# Design review: a minibinder against a Novosphingobium MPN domain

The target was an MPN domain-containing protein from Novosphingobium.

Target sequence: MMLELPFDEEGRLVGQVACTTGCETAVKTGGRSLLNRVLEHGAVGLVLVHNHPSGDPQPSRADVIATRRLSALCQAARIELHDHLVVGGSSAVSMRRAGLLSRAVT

Starting binder sequence: SPPILLEPADELAKGDPDAIKALNKYMTKLSEKPEKAEEIIEEGREIARTLDRKSSRILTFMMDVLDRYYFN

Modelled complex:
Amino acid sequence: MMLELPFDEEGRLVGQVACTTGCETAVKTGGRSLLNRVLEHGAVGLVLVHNHPSGDPQPSRADVIATRRLSALCQAARIELHDHLVVGGSSAVSMRRAGLLSRAVT
Amino acid sequence: SPPILLEPADELAKGDPDAIKALNKYMTKLSEKPEKAEEIIEEGREIARTLDRKSSRILTFMMDVLDRYYFN
Repeated sequence: MMLELPFDEEGRLVGQVACTTGCETAVKTGGRSLLNRVLEHGAVGLVLVHNHPSGDPQPSRADVIATRRLSALCQAARIELHDHLVVGGSSAVSMRRAGLLSRAVT
Repeated sequence: SPPILLEPADELAKGDPDAIKALNKYMTKLSEKPEKAEEIIEEGREIARTLDRKSSRILTFMMDVLDRYYFN
């Protein structure tokens, strides 16, 4: 399950919360439909939260590739991709803190 | 008015174990049985009330987010 959480200039959740399950996320399909929804709501930023039912919070290679593509699209549209949080077991991985949101290598 | 997002999101990123464990449980249940979303979300809110103040706030916020998706 993945939650798409757009926010406004004050950091408030804005517009409609979107939720997807399995492999059919808007992030996985290139992120354009997600970005269009975010822009329609007048959002300035976005948080993604998804869980791994397996209990492993580590982002997959596909998660990283898709998230970096979305980050580039957001940057071009002046939308902040604030974070992508992966929840598993009793811990979470912040892709922002792990340096995984942008194409820049750290 | 819509809830503040960034503070709870940053707190979740810090890995509060009680909140994260419950959140993962209820997100999994919702994925498996979305037709029971009302019952699952209410169970999540009940569990949030049994947690410490920080974990309770975080899990309650996430249950409110899920409620907005399923019922708004």

All structures and changes in binding described here were computed, and none was confirmed by measurement.

## Helix 2 and its neighbouring helices

Round 1 combined K25E and F61K, and predicted affinity stayed about the same. Neither binder position, 25 in helix 2 or 61 in helix 4, had a stable contact with the target before or after, which probably explains why such different side chains were tolerated. Elsewhere, binder L5 exchanged target F7 and V47 for L13, and binder R68 gained a hydrogen bond to the backbone of target G15. The starting design remained the reference, the best design so far.

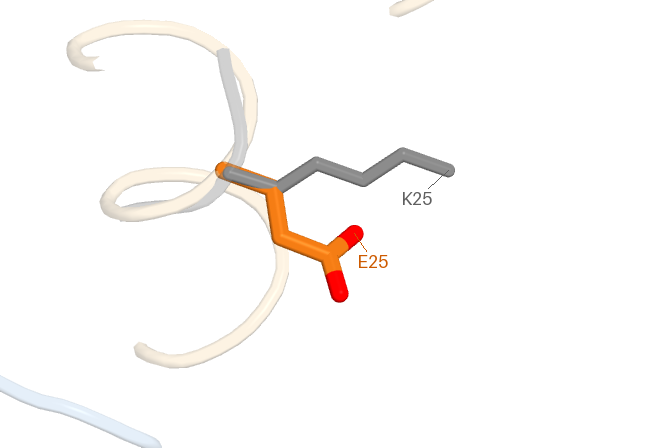
K25E, with the old side chain in gray and the new one in orange; target residues, blue in close-ups, are too distant to appear here. Here and below, any dashes link polar atoms that lie close in one sampled model; the description keeps to bonds found in a majority of the models.

Round 2 made the edits L6M and N24Q, leaving the modelled interface no better or worse. At binder position 6, methionine kept leucine's contacts with target F7 and H82 but lost G11. At position 24, glutamine preserved the hydrogen bond to target N51 and the packing against V87 and G88, and added a hydrogen bond to the H52 backbone. The longer amide apparently did much the same job as the shorter one. Neither edit was kept.

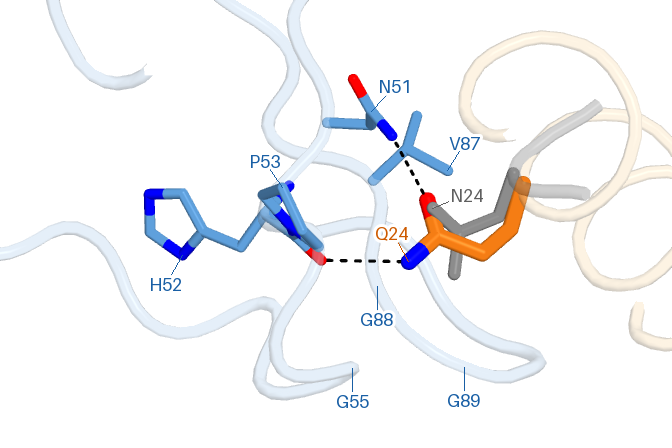
N24Q among target N51, H52, V87 and G88.

In round 3, Y69A increased predicted affinity. The tyrosine in binder helix 4 had lain across target V17, A18 and C19, whereas alanine reached only V17. Other binder residues gained contacts, however: R68 with target V17, Y70 with target C19, and L5 with target L13. Removing the ring may have let the helix settle more closely, so a side chain that touched more of the target was not necessarily a better fit. Y69A became part of the reference.

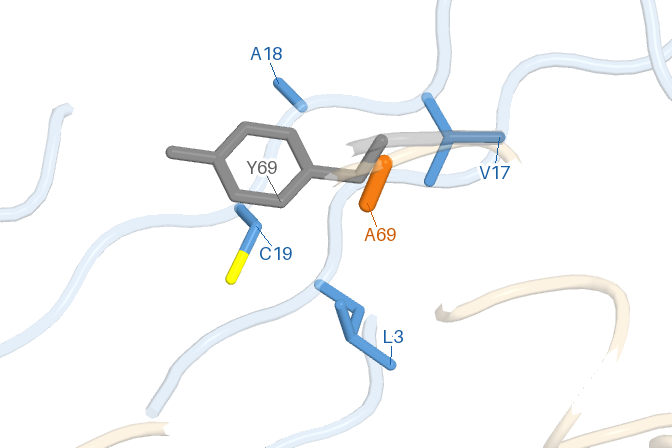
Y69A beside target L3, V17, A18 and C19.

Round 4 introduced N24L, and predicted affinity decreased sharply. Binder N24 had hydrogen-bonded to target N51 while resting against V87 and G88. The leucine variant could not be placed reliably on the target, so its contacts were unknown. Leucine is close to asparagine in size, but its side chain cannot form hydrogen bonds. Since glutamine had been tolerated, the likely requirement here was a polar amide. The reference kept N24.

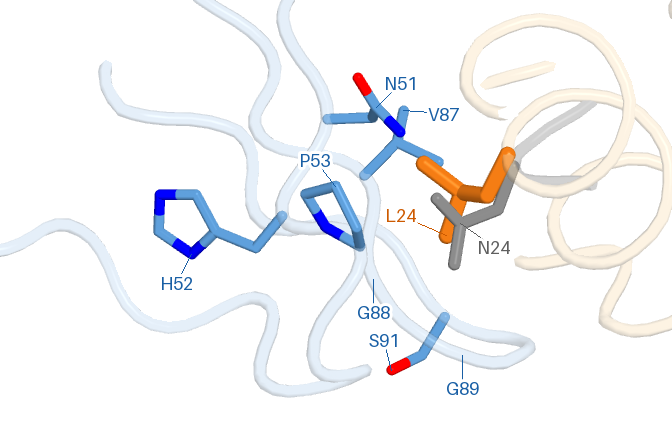
N24L laid onto the earlier design's pose, near target N51, H52, V87 and G88.

## Helix 4 and the C-terminal tail

With S31V and A69W in round 5, the modelled interface deteriorated. Binder S31 had only grazed target M1 and T21, and valine made firmer contact with M1. Tryptophan at 69 spread beyond target V17 onto M1, A18 and C19, while binder Y70 lost M1 and C19 and binder L5 lost target L13. A large ring at 69 seemed to displace its neighbour, in keeping with round 3, although the effect of S31V could not be separated. Both edits were dropped.

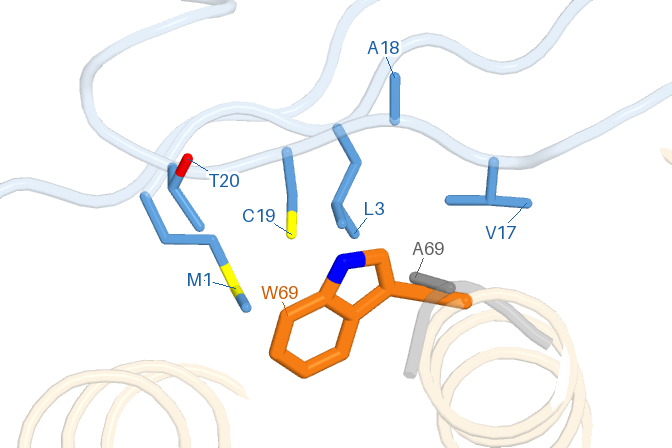
A69W with target M1, V17, A18 and C19.

Round 6, R68L, had no appreciable effect on predicted affinity. The binder's arginine had leaned against target V17, while leucine only brushed L13 and V17. In helix 2, binder L23 picked up target V87. The arginine's contact appeared dispensable, but a hydrophobic replacement offered no advantage, and the reference was unchanged.

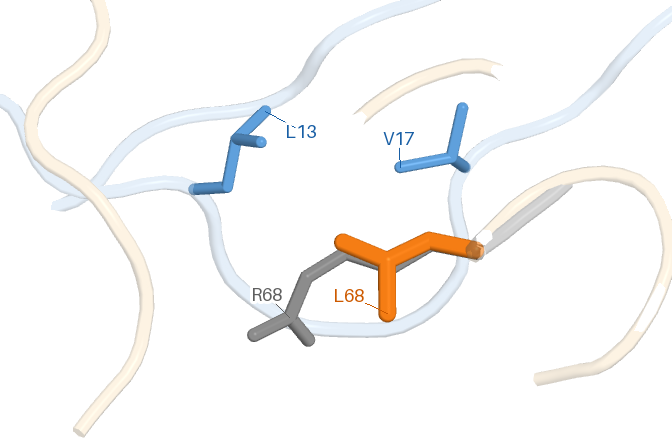
R68L near target L13 and V17.

N72D followed in round 7, and the modelled interface held level. The binder's terminal asparagine had been in marginal contact with target G15 and Q16, and aspartate just reached Q16. Binder A9 gained target V47, while binder R68 lost target V17. The tail seemed too loosely engaged for the added charge to matter, and the edit was not retained.

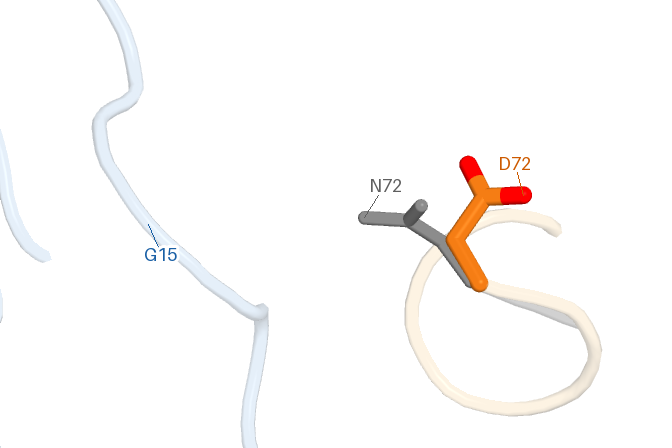
N72D next to target G15.

Round 8 paired I4T with A69Y, and predicted affinity decreased. Binder position 4 shifted from target R12 to G11, and the adjacent binder P3 lost its backbone hydrogen bond with target L13. The restored tyrosine again covered target V17, A18 and C19, while binder L30 and V65 lost target M1 and L5, respectively. Undoing round 3 was a plausible cause, though the disturbed loop may have contributed. The reference kept I4 and A69.

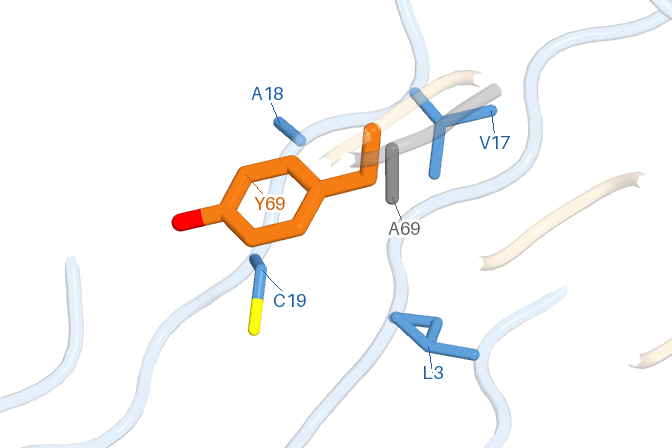
A69Y against target L3, V17, A18 and C19.

## Helices 1 and 2 along the target's strands

The edits in round 9 were A9V and M62K, and the modelled interface deteriorated markedly. Binder A9 had scarcely reached target V47 and L85, and valine sat more firmly against V47. Binder M62 had lightly touched target L3, whereas lysine found no steady partner. Helix 2 also changed: N24 gained a hydrogen bond to the backbone of target G89, but T28 lost its bond to target N51 and L30 lost target M1. Either a branched residue crowding helix 1 or a charge near a hydrophobic surface could have shifted the helices. Neither edit was tested alone, and both were discarded.

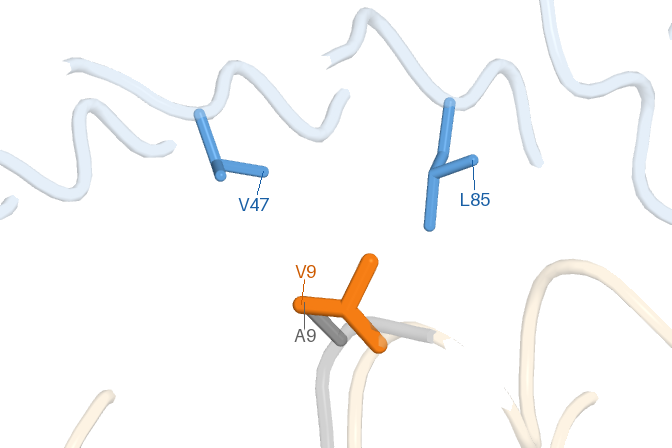
A9V facing target V47 and L85.

In round 10, L6Y left predicted affinity essentially unchanged. The binder's leucine had contacted target F7, G11 and H82, and tyrosine retained only H82. Backbone hydrogen bonds from binder P2 to target R12 and from binder P3 to target L13 also disappeared. The contacts did not explain why these losses cost so little. L6 stayed in the reference.

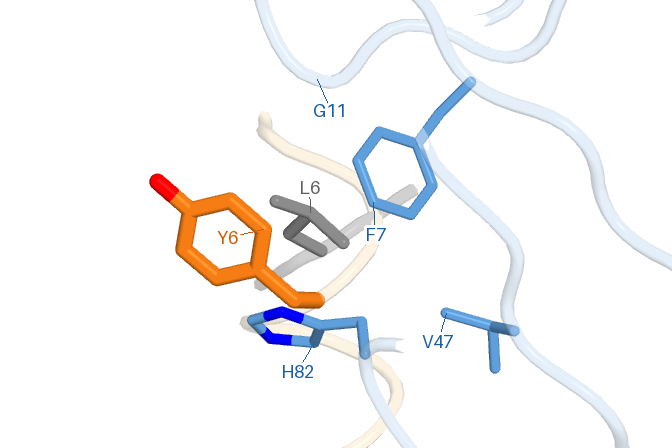
L6Y among target F7, G11, V47 and H82.

Round 11 tested L30H, and the modelled interface neither improved nor deteriorated. Histidine rested against target M1, as leucine had. Binder Y70 moved from target M1 and C19 to Q16 and binder R68 lost target V17, while binder A9 and S31 gained target V47 and M1, respectively. These exchanges may have cancelled out. The edit was not carried forward.

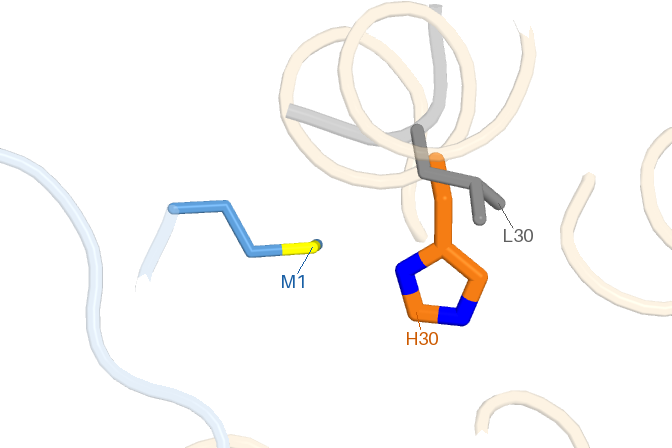
L30H beside target M1.

P17S and M27Q, made together in round 12, decreased predicted affinity. Binder position 17 only skimmed target S90 with either side chain. Binder M27 had fitted among target M1, L3, H50 and N51, and glutamine kept just M1 and N51. A polar amide probably suited this partly hydrophobic site less well than methionine's flexible, nonpolar chain, although losing the proline could also have mattered. Both edits were set aside.

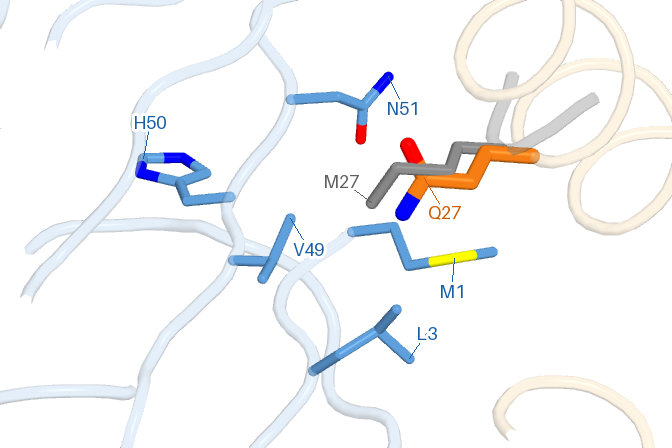
M27Q surrounded by target M1, L3, V49, H50 and N51.

## The N-terminal loop and the helical contacts beyond it

Round 13 introduced I4D, with little change in predicted affinity. The binder's isoleucine had lain against target R12. Aspartate made only glancing contact with G11 and R12 and formed no salt bridge, despite its complementary charge. Binder P2 exchanged its backbone hydrogen bond to target R12 for a packing contact, perhaps compensating in part. The reference stood.

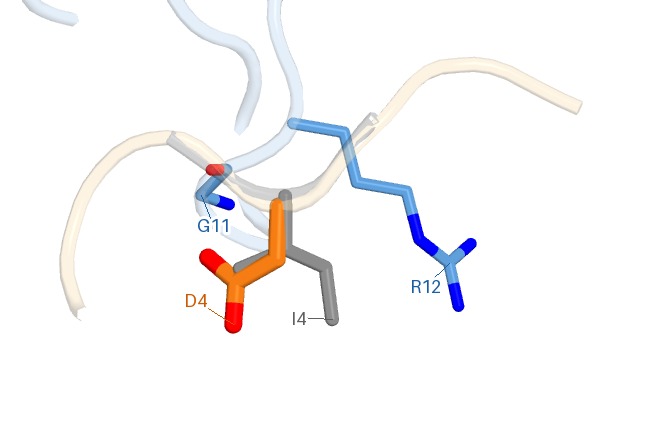
I4D near target G11 and R12.

Round 14 combined I4L with K14E, and the modelled interface improved. Leucine at binder position 4 rested against target R12, as isoleucine had. In binder helix 1, K14 had hardly engaged the like-charged target R97, whereas glutamate lay against it and formed a salt bridge. Binder D10 added a backbone hydrogen bond to that arginine, L23 reached target V87, and N24 bonded to the backbone of target H52, while K21 lost target S90. The charge reversal offered the more evident explanation, but no variant isolated it. Both edits entered the reference.

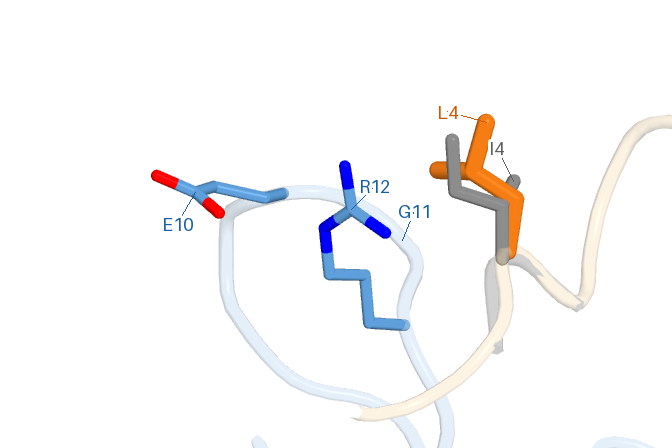
I4L alongside target E10, G11 and R12.

After P17L in round 15, predicted affinity decreased. Binder position 17 remained at the fringe of target S90, so its own contacts did not account for the result. The losses were nearby: binder E14 no longer touched or formed a salt bridge with target R97, and binder D10 lost its backbone hydrogen bond to the same residue. Proline restricts the backbone, and at the start of helix 2 it may have helped position the end of helix 1. The reference retained P17.

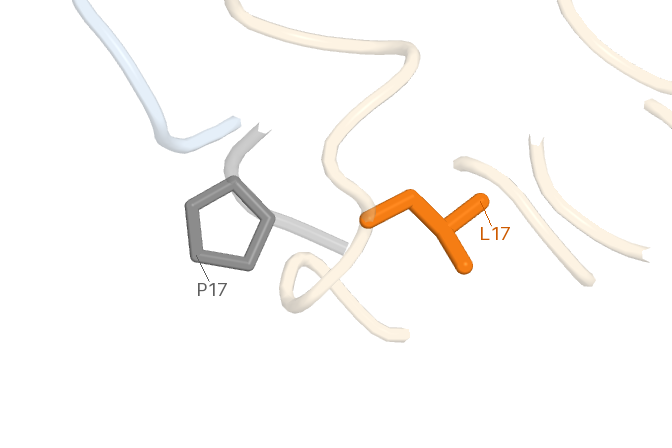
P17L, with the old binder laid onto the new pose and no target residue near enough to be drawn.

Round 16 changed helix 4 with V65A and L66F, and the modelled interface deteriorated. Binder V65 had been seated against target L5, while alanine only grazed L5 and V17. Phenylalanine at 66 contacted target M1 and L3, as leucine had. Binder A9 and K21 gained target V47 and S90, respectively, but L23 lost target V87 and N24 lost its hydrogen bonds to the backbones of target H52 and G88. A gap at 65, extra bulk at 66, or both may have altered how helix 2 sat. Neither edit was kept.

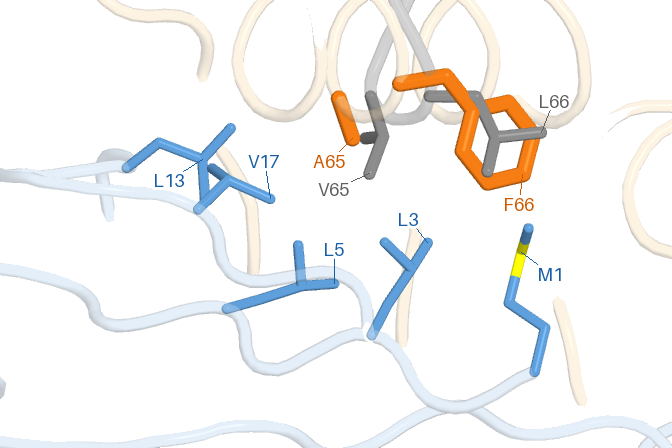
V65A and L66F with target M1, L3, L5, L13 and V17.

## The interface as a whole

The best design was the reference from round 14, carrying I4L, K14E and Y69A. Its predicted affinity was far higher than that of the starting design, and its interface was modelled with confidence.

Final binder sequence: SPPLLLEPADELAEGDPDAIKALNKYMTKLSEKPEKAEEIIEEGREIARTLDRKSSRILTFMMDVLDRAYFN

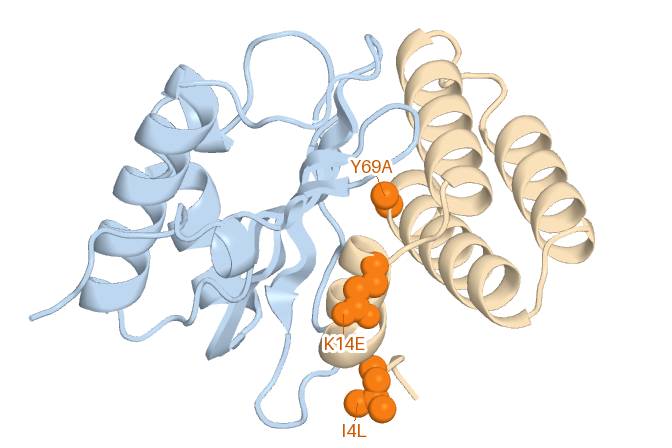
The final complex, with the target in pale blue, the binder in pale orange and the side chains that differ from the start as orange spheres.

The predictions favored a polar anchor in binder helix 2 with hydrophobic packing around it. Position 24 appeared to need an amide that could hydrogen-bond to target N51 and the nearby backbone, supported by binder T28. Beside it, the nonpolar binder M27 occupied the site formed by target M1, L3, H50 and N51. In helix 4, the favored arrangement was medium-sized aliphatic residues at 65 and 66 against target L5, M1 and L3, with a small residue at 69 that seemed to leave binder Y70 room to reach target C19.

Along helix 1, the predictions favored a design with acidic residues at binder positions 10 and 14, facing target R96 and R97, followed by proline at 17. Binder L5 and L6 covered the surface around target F7, and the binder's N-terminal backbone paired with target G11 and L13. Binder positions 4, 6, 25, 30, 61, 68 and 72 each accepted at least one substitution with little predicted effect.

The clearest things to avoid were a hydrophobic replacement at binder position 24, a large aromatic ring at 69 and leucine at 17. The predictions also disfavored A9V with M62K, strongly, as well as P17S with M27Q and V65A with L66F, though those warnings applied to the pairs and not to any one edit.